Client: Which surface of the target does this nanobody cover? The target is the MI domain of rabbit eukaryotic translation initiation factor 4 gamma 1.

Target sequence: ELEKKSKAIIEEYLHLNDMKEAVQCVQELASPSLLFIFVRHGIESTLERSAIARERMGQLLHQLLCAGHLSTAQYYQGLYEILELAEDMEIDIPHVWLYLAELVTPIMQEGGVPMGELFREIT

Starting nanobody: QVQLVESGGGLVQAGGSLRLSCAASGFPFALFAMAWYRQAPGKQRELVAAIDFLRITYYADFVKGRFTISRGNAKNTVYLQMNSLSVEDTAVYYCATPDGPGGNMNFKYWGQGTQVTVSS

Folding the sequences together gives this model.
Amino acid sequence: ELEKKSKAIIEEYLHLNDMKEAVQCVQELASPSLLFIFVRHGIESTLERSAIARERMGQLLHQLLCAGHLSTAQYYQGLYEILELAEDMEIDIPHVWLYLAELVTPIMQEGGVPMGELFREIT
Amino acid sequence: QVQLVESGGGLVQAGGSLRLSCAASGFPFALFAMAWYRQAPGKQRELVAAIDFLRITYYADFVKGRFTISRGNAKNTVYLQMNSLSVEDTAVYYCATPDGPGGNMNFKYWGQGTQVTVSS
């Protein structure tokens, strides 16, 4: 299923650090309306890894957004799902909010996505 | 649609404490900053405290460590713990959220407010 494929792409990417291959694999999922699943697993899988892993994952998500393969709505949906769980995660990962800030910083520095578009897409 | 409902206000003696709550619905709460504002009769509405989606907090200078803003994303609720209250804190307290997620702090949606009255 998409969840299993997403995890495999993420593991390979974090191991090989091959941005072009990772982007190609995401495109081959052919599931643009479900990419929030990829986003969720990408963020989640790096919360207990190194700062370098989180940086690499943030860069991949940023590249997918810039190339138009990942919509801002799908990105925020995935992020929303992690934020809903982050309070519970803090029990096991005390710095989880710092780690989330590391992951989102490259994308949040990008010029403004109109809020009305995102708000409508999430509803 | 966005709905913000404040509760927990009331009459309290100077030096006392109150805890305000704001129940939120109609938007993805965990992605949004939340704030408390207040307005005393004849005065302009002023920021009391804000908390962003990553739990970074901001306080007005007059708070001086007496109030604490917090949030519970599981309950879609933002809180204001108010300690060491004085008569100058008497006001209607409003919960607010901006028109966008993330780092957006342009607060545009408001609750009906809850009255806090501090007696000497």

Consultant: A largely helical, hydrophobic face. All structures and binding effects here are computed, not measured. Numbering runs sequentially along each chain, without an antibody scheme.

In the binder's CDR1, F27, P28, A30, L31 and F32 cover target Y76, L79, Y80, L83, M115, F119 and I122. In CDR2, L54 meets target A101, while R55 lies against target W97 and forms a salt bridge with E87. In CDR3, P101 touches target L118.

Client: How does the binder mutation pair L31M+R55H change affinity for the target?

Consultant: It probably lowers predicted affinity, so the start remains the baseline. Binder L31 sits among target Y76, L79, Y80 and L83, and R55 pairs with target E87. The variant has no reliable pose. Histidine, shorter and mostly neutral, could forfeit the salt bridge, but its effect can't be separated from the flexible methionine's.

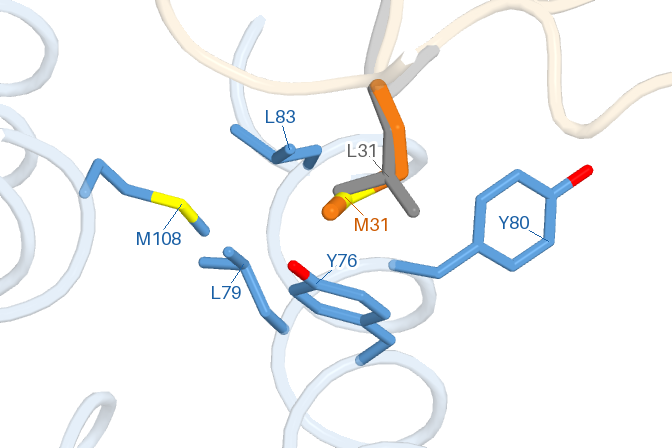
L31M is shown by target Y76, L79, Y80 and L83, with the old binder overlaid on the new pose, the old side chain gray, the new one orange and target residues blue. In every panel, a dashed line is a polar contact in that particular model; some don't hold up in repeat predictions, and the text doesn't count them.

Client: Does G26V weaken binding?

Consultant: Yes, it is predicted to. In CDR1, G26 only grazes target F119, and the valine design can't be placed with confidence. The loop may need glycine's backbone freedom there.

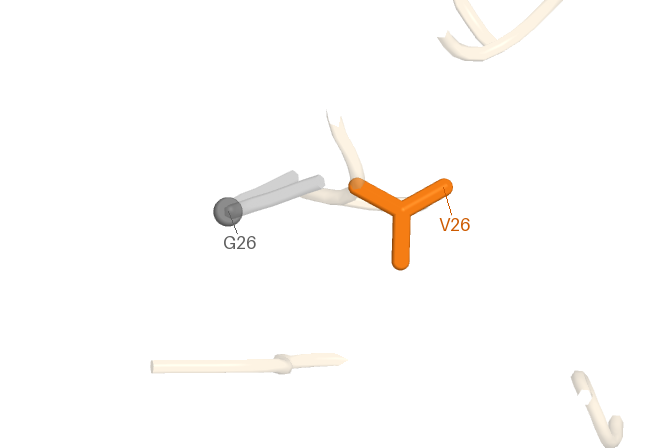
G26V is shown with the old binder overlaid on the new pose and no target residue close enough to draw.

Client: Does the K108A variant still hold onto the target as well as before?

Consultant: Yes, and it is expected to hold even better, making it the baseline. Neither lysine nor alanine at this CDR3 position has a lasting target contact, so the contacts don't explain the gain.

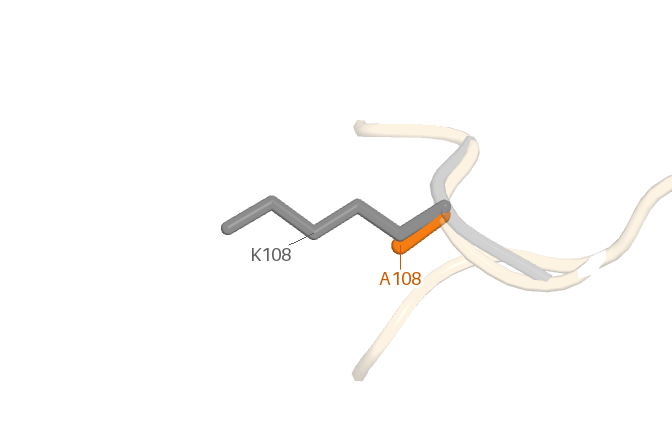
K108A is shown with the old binder overlaid on the new pose and no target residue within drawing range.

Client: How does F32Y change affinity?

Consultant: Predicted affinity falls sharply. In the baseline, F32 of CDR1 rests on target M115, while the variant's placement is uncertain. The added hydroxyl may be unwelcome at that nonpolar contact.

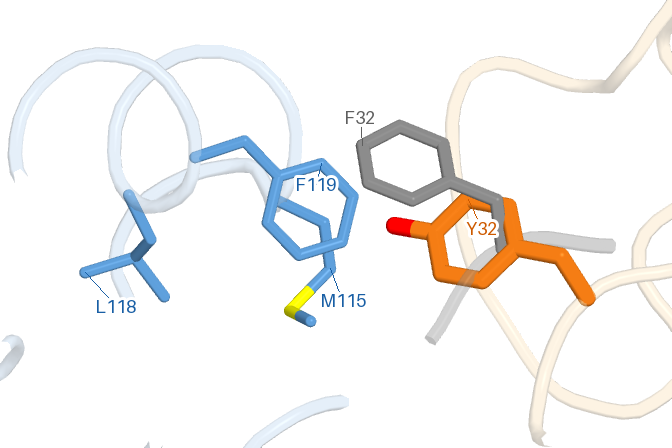
F32Y is shown with target M115, L118 and F119.

Client: Does P101V weaken binding?

Consultant: Yes, greatly, by prediction. Binder P101 fits against target Y76 and L118, and no dependable pose emerges with valine. Since valine is also small and hydrophobic, the likely loss is the ring's shape or its restraint on CDR3.

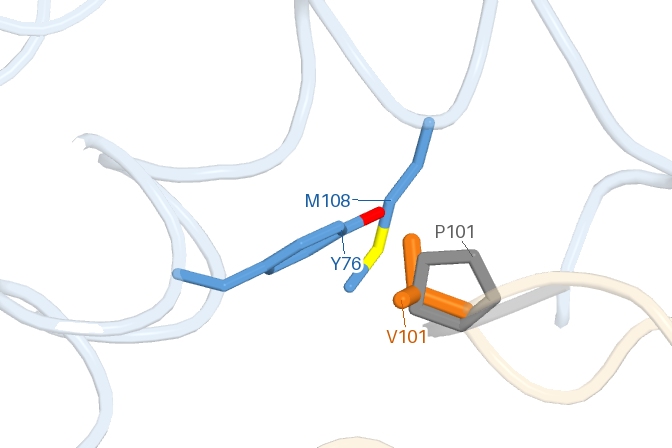
P101V is shown by target Y76 and M108, with the old binder overlaid on the new pose.

Client: Does the P101Y variant hold on as well as the baseline?

Consultant: No, it is expected to hold less well. Tyrosine keeps target Y76 but loses L118, and the nanobody shifts. Binder A33 now meets target M115, and binder L47 reaches F119 and I122, while P28 leaves target I122 and F32 leaves M115. The larger ring apparently can't reproduce proline's fit.

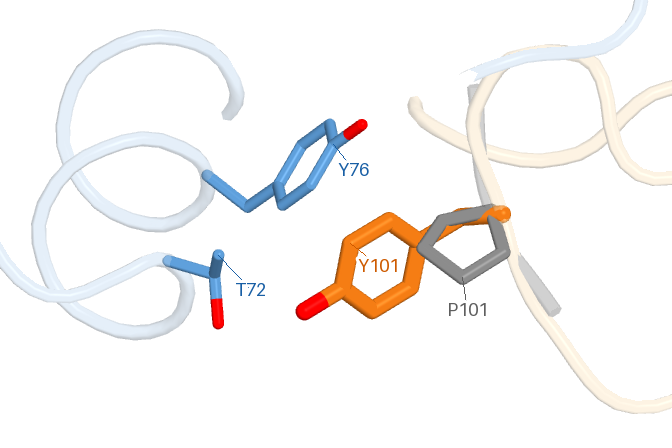
P101Y is shown by target T72 and Y76, with the old binder overlaid on the new pose.

Client: What does A30P+F32Y do to affinity?

Consultant: Computed affinity is about unchanged, and the baseline stays. Binder P30 covers target Y80 and L83 as alanine does, but Y32 loses M115 and has no steady partner. The pose moves, bringing binder D52 and Y58 onto target F119, and binder F53 onto M115. Meanwhile binder P28, L31 and P101 lose target I122, L83 and L118, respectively. Since F32Y alone fares so poorly, proline seems to compensate, perhaps through this other arrangement.

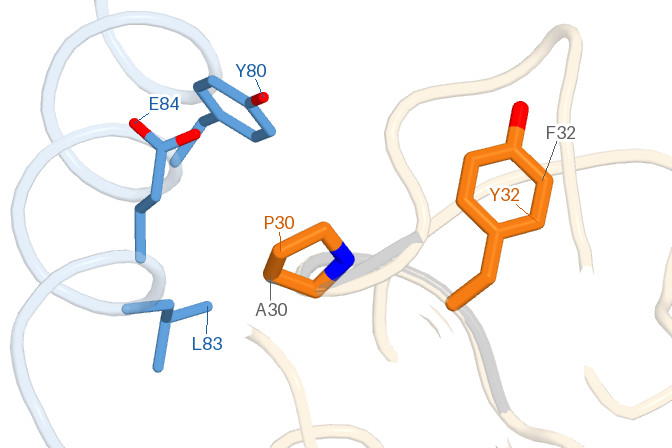
A30P+F32Y is shown by target Y80, L83 and E84, with the old binder overlaid on the new pose.

Client: Does N104S weaken binding?

Consultant: No, modelled binding looks about the same, and the mutation isn't kept. Neither residue at this CDR3 position steadily engages the target. Binder P28 loses target I122 and L31 loses target L83, with little apparent cost.

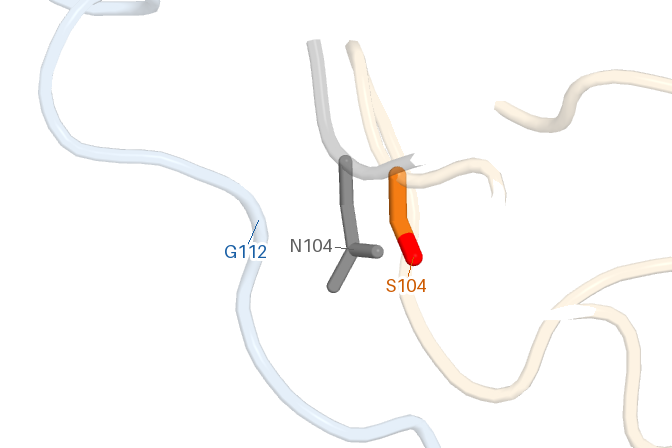
N104S is shown with target G112.

Client: Does the P28T variant still hold on as well?

Consultant: No, its predicted hold is far weaker. P28 in CDR1 nestles against target Y80, L118 and I122, and the threonine design has no trustworthy pose. A polar, less constrained residue could disturb both that packing and the loop's shape.

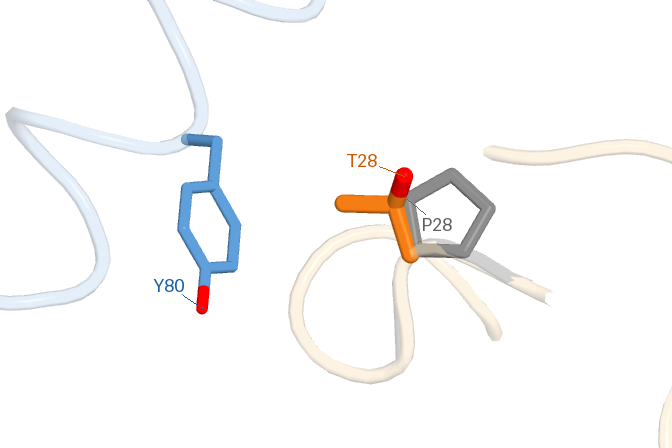
P28T is shown by target Y80, with the old binder overlaid on the new pose.

Client: How does L31N+L54V change affinity?

Consultant: It lowers predicted affinity steeply, leaving the pose unresolved. In the baseline, binder L31 contacts target Y76, L79, Y80 and L83, and binder L54 contacts L100, A101 and V104. Burying asparagine's amide among hydrophobic side chains is plausibly costly, though this design doesn't isolate either mutation.

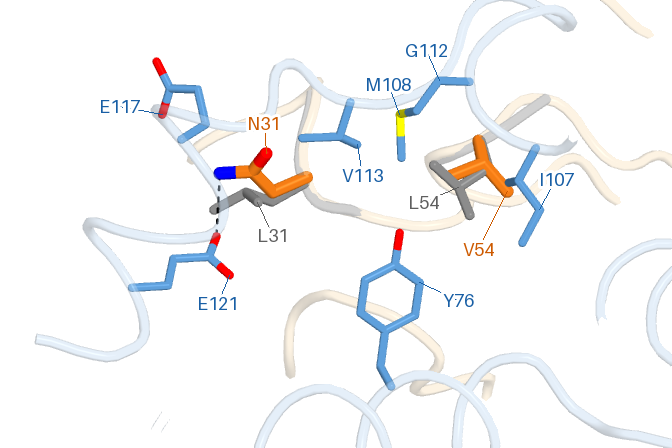
L31N+L54V is shown by target residues including Y76, I107, M108 and V113, with the old binder overlaid on the new pose.

Client: Does A30P+N106D weaken binding?

Consultant: No, it strengthens predicted binding, and both mutations join K108A in the baseline. Binder P30 keeps target Y80, although it and binder F53 lose L83. Position 106 in CDR3 has no stable contact before or after. Proline might stiffen CDR1, and aspartate changes the charge, but the contacts don't explain the improvement, and neither mutation can take sole credit.

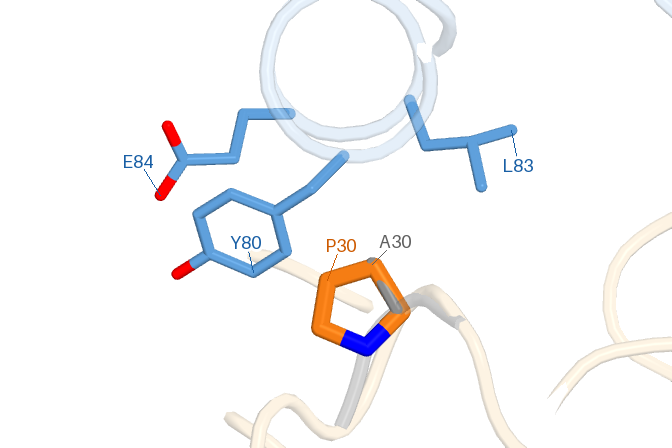
A30P is shown with target Y80, L83 and E84.

Client: With L54V as the only further mutation, does the nanobody hold on as well?

Consultant: Yes, slightly better in the prediction, so this becomes the baseline. Valine retains target L100 and A101. Binder F53 gains target L79, while R55 loses its packing against target E87. A shorter hydrophobic side chain may let CDR2 settle differently. This also points to L31N as the trouble in the earlier pair, although the background differs.

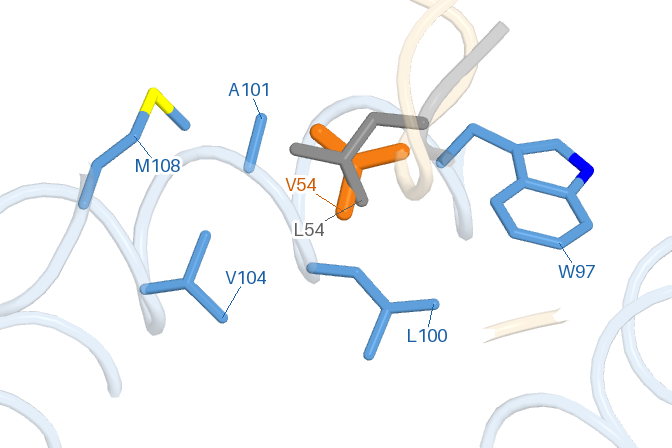
L54V is shown with target W97, L100, A101, V104 and M108.

Client: How does F53Y+G103I change affinity?

Consultant: Computed affinity drops a long way. Binder F53 lies on target L79 and V104, and G103 in CDR3 just brushes target M108. The variant can't be positioned reliably. Either a hydroxyl in a greasy site or bulk in place of a loop glycine could be responsible.

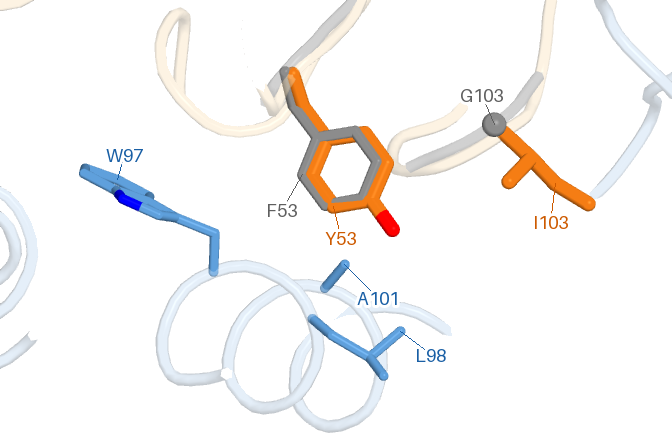
F53Y+G103I is shown by target W97, L98 and A101, with the old binder overlaid on the new pose.

Client: Does D99W+Y109F weaken binding?

Consultant: Yes, the predicted loss is large, and no clear pose remains. Both CDR3 residues engage target M115 in the baseline, D99 through a hydrogen bond between backbones and Y109 through packing. Bulky tryptophan might distort the loop, though losing the tyrosine hydroxyl could also matter.

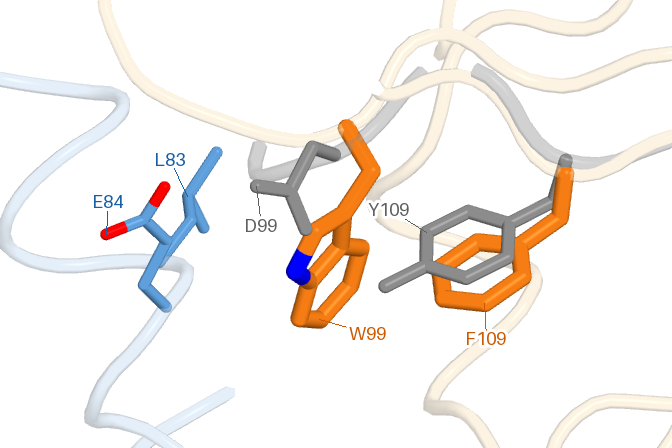
D99W+Y109F is shown by target L83 and E84, with the old binder overlaid on the new pose.

Client: Does the D99V variant hold on as well as the baseline?

Consultant: No, it is expected to hold far less well, and its placement is uncertain. Valine has the backbone atoms needed for the bond to target M115, so the inference is that aspartate's side chain helps shape CDR3 to present them.

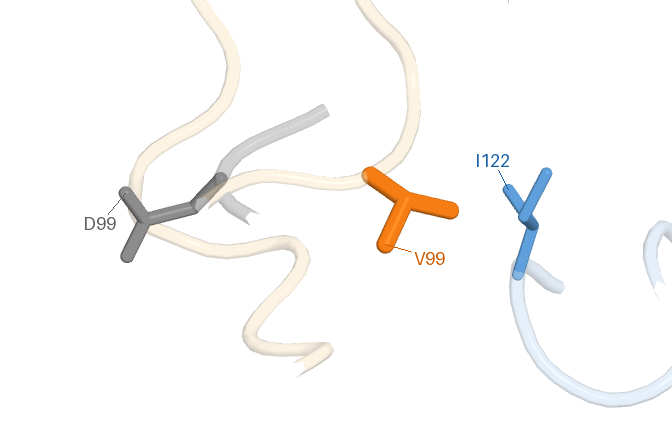
D99V is shown by target I122, with the old binder overlaid on the new pose.

Client: Which design comes out best overall?

Consultant: The one carrying A30P+L54V+N106D+K108A. Its predicted binding is far better than the start's, with moderate confidence in the interface.

Its sequence: QVQLVESGGGLVQAGGSLRLSCAASGFPFPLFAMAWYRQAPGKQRELVAAIDFVRITYYADFVKGRFTISRGNAKNTVYLQMNSLSVEDTAVYYCATPDGPGGNMDFAYWGQGTQVTVSS

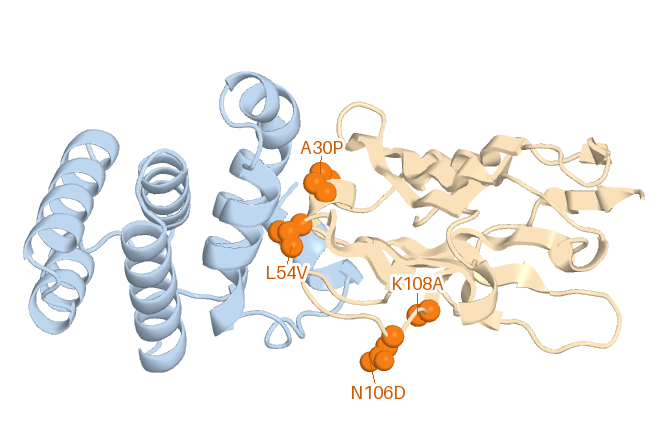
The whole complex shows the target in pale blue and the binder in pale orange, with the A30P+L54V+N106D+K108A side chains as orange spheres.

Client: So what does this target want from a binder?

Consultant: The predictions favor hydrophobic side chains on loops that keep their shape. In CDR1, that means prolines at 28 and 30 against target Y80, leucine at 31 among target Y76, L79 and Y80, and phenylalanine at 32 on target M115 and L118. In CDR2, they favor F53 on target L79 and V104, with compact valine at 54 against L100 and A101. In CDR3, they favor proline at 101 against target Y76 and L118.

Polar links complete the modelled interface. Binder R55 keeps its salt bridge to target E87, the backbone of framework N73 bonds to the same residue, and D99 pairs with the backbone of target M115, which binder V2, F27 and Y109 also contact. Outside the direct contacts, the predictions favor alanine at binder position 108, and aspartate at 106 when accompanied by P30.

They argue against replacing binder G26, P28, D99 or P101, and against adding polar groups at 31, 32 or 53, though the evidence at 31 and 53 comes from paired mutations, and Y32 is tolerated alongside P30.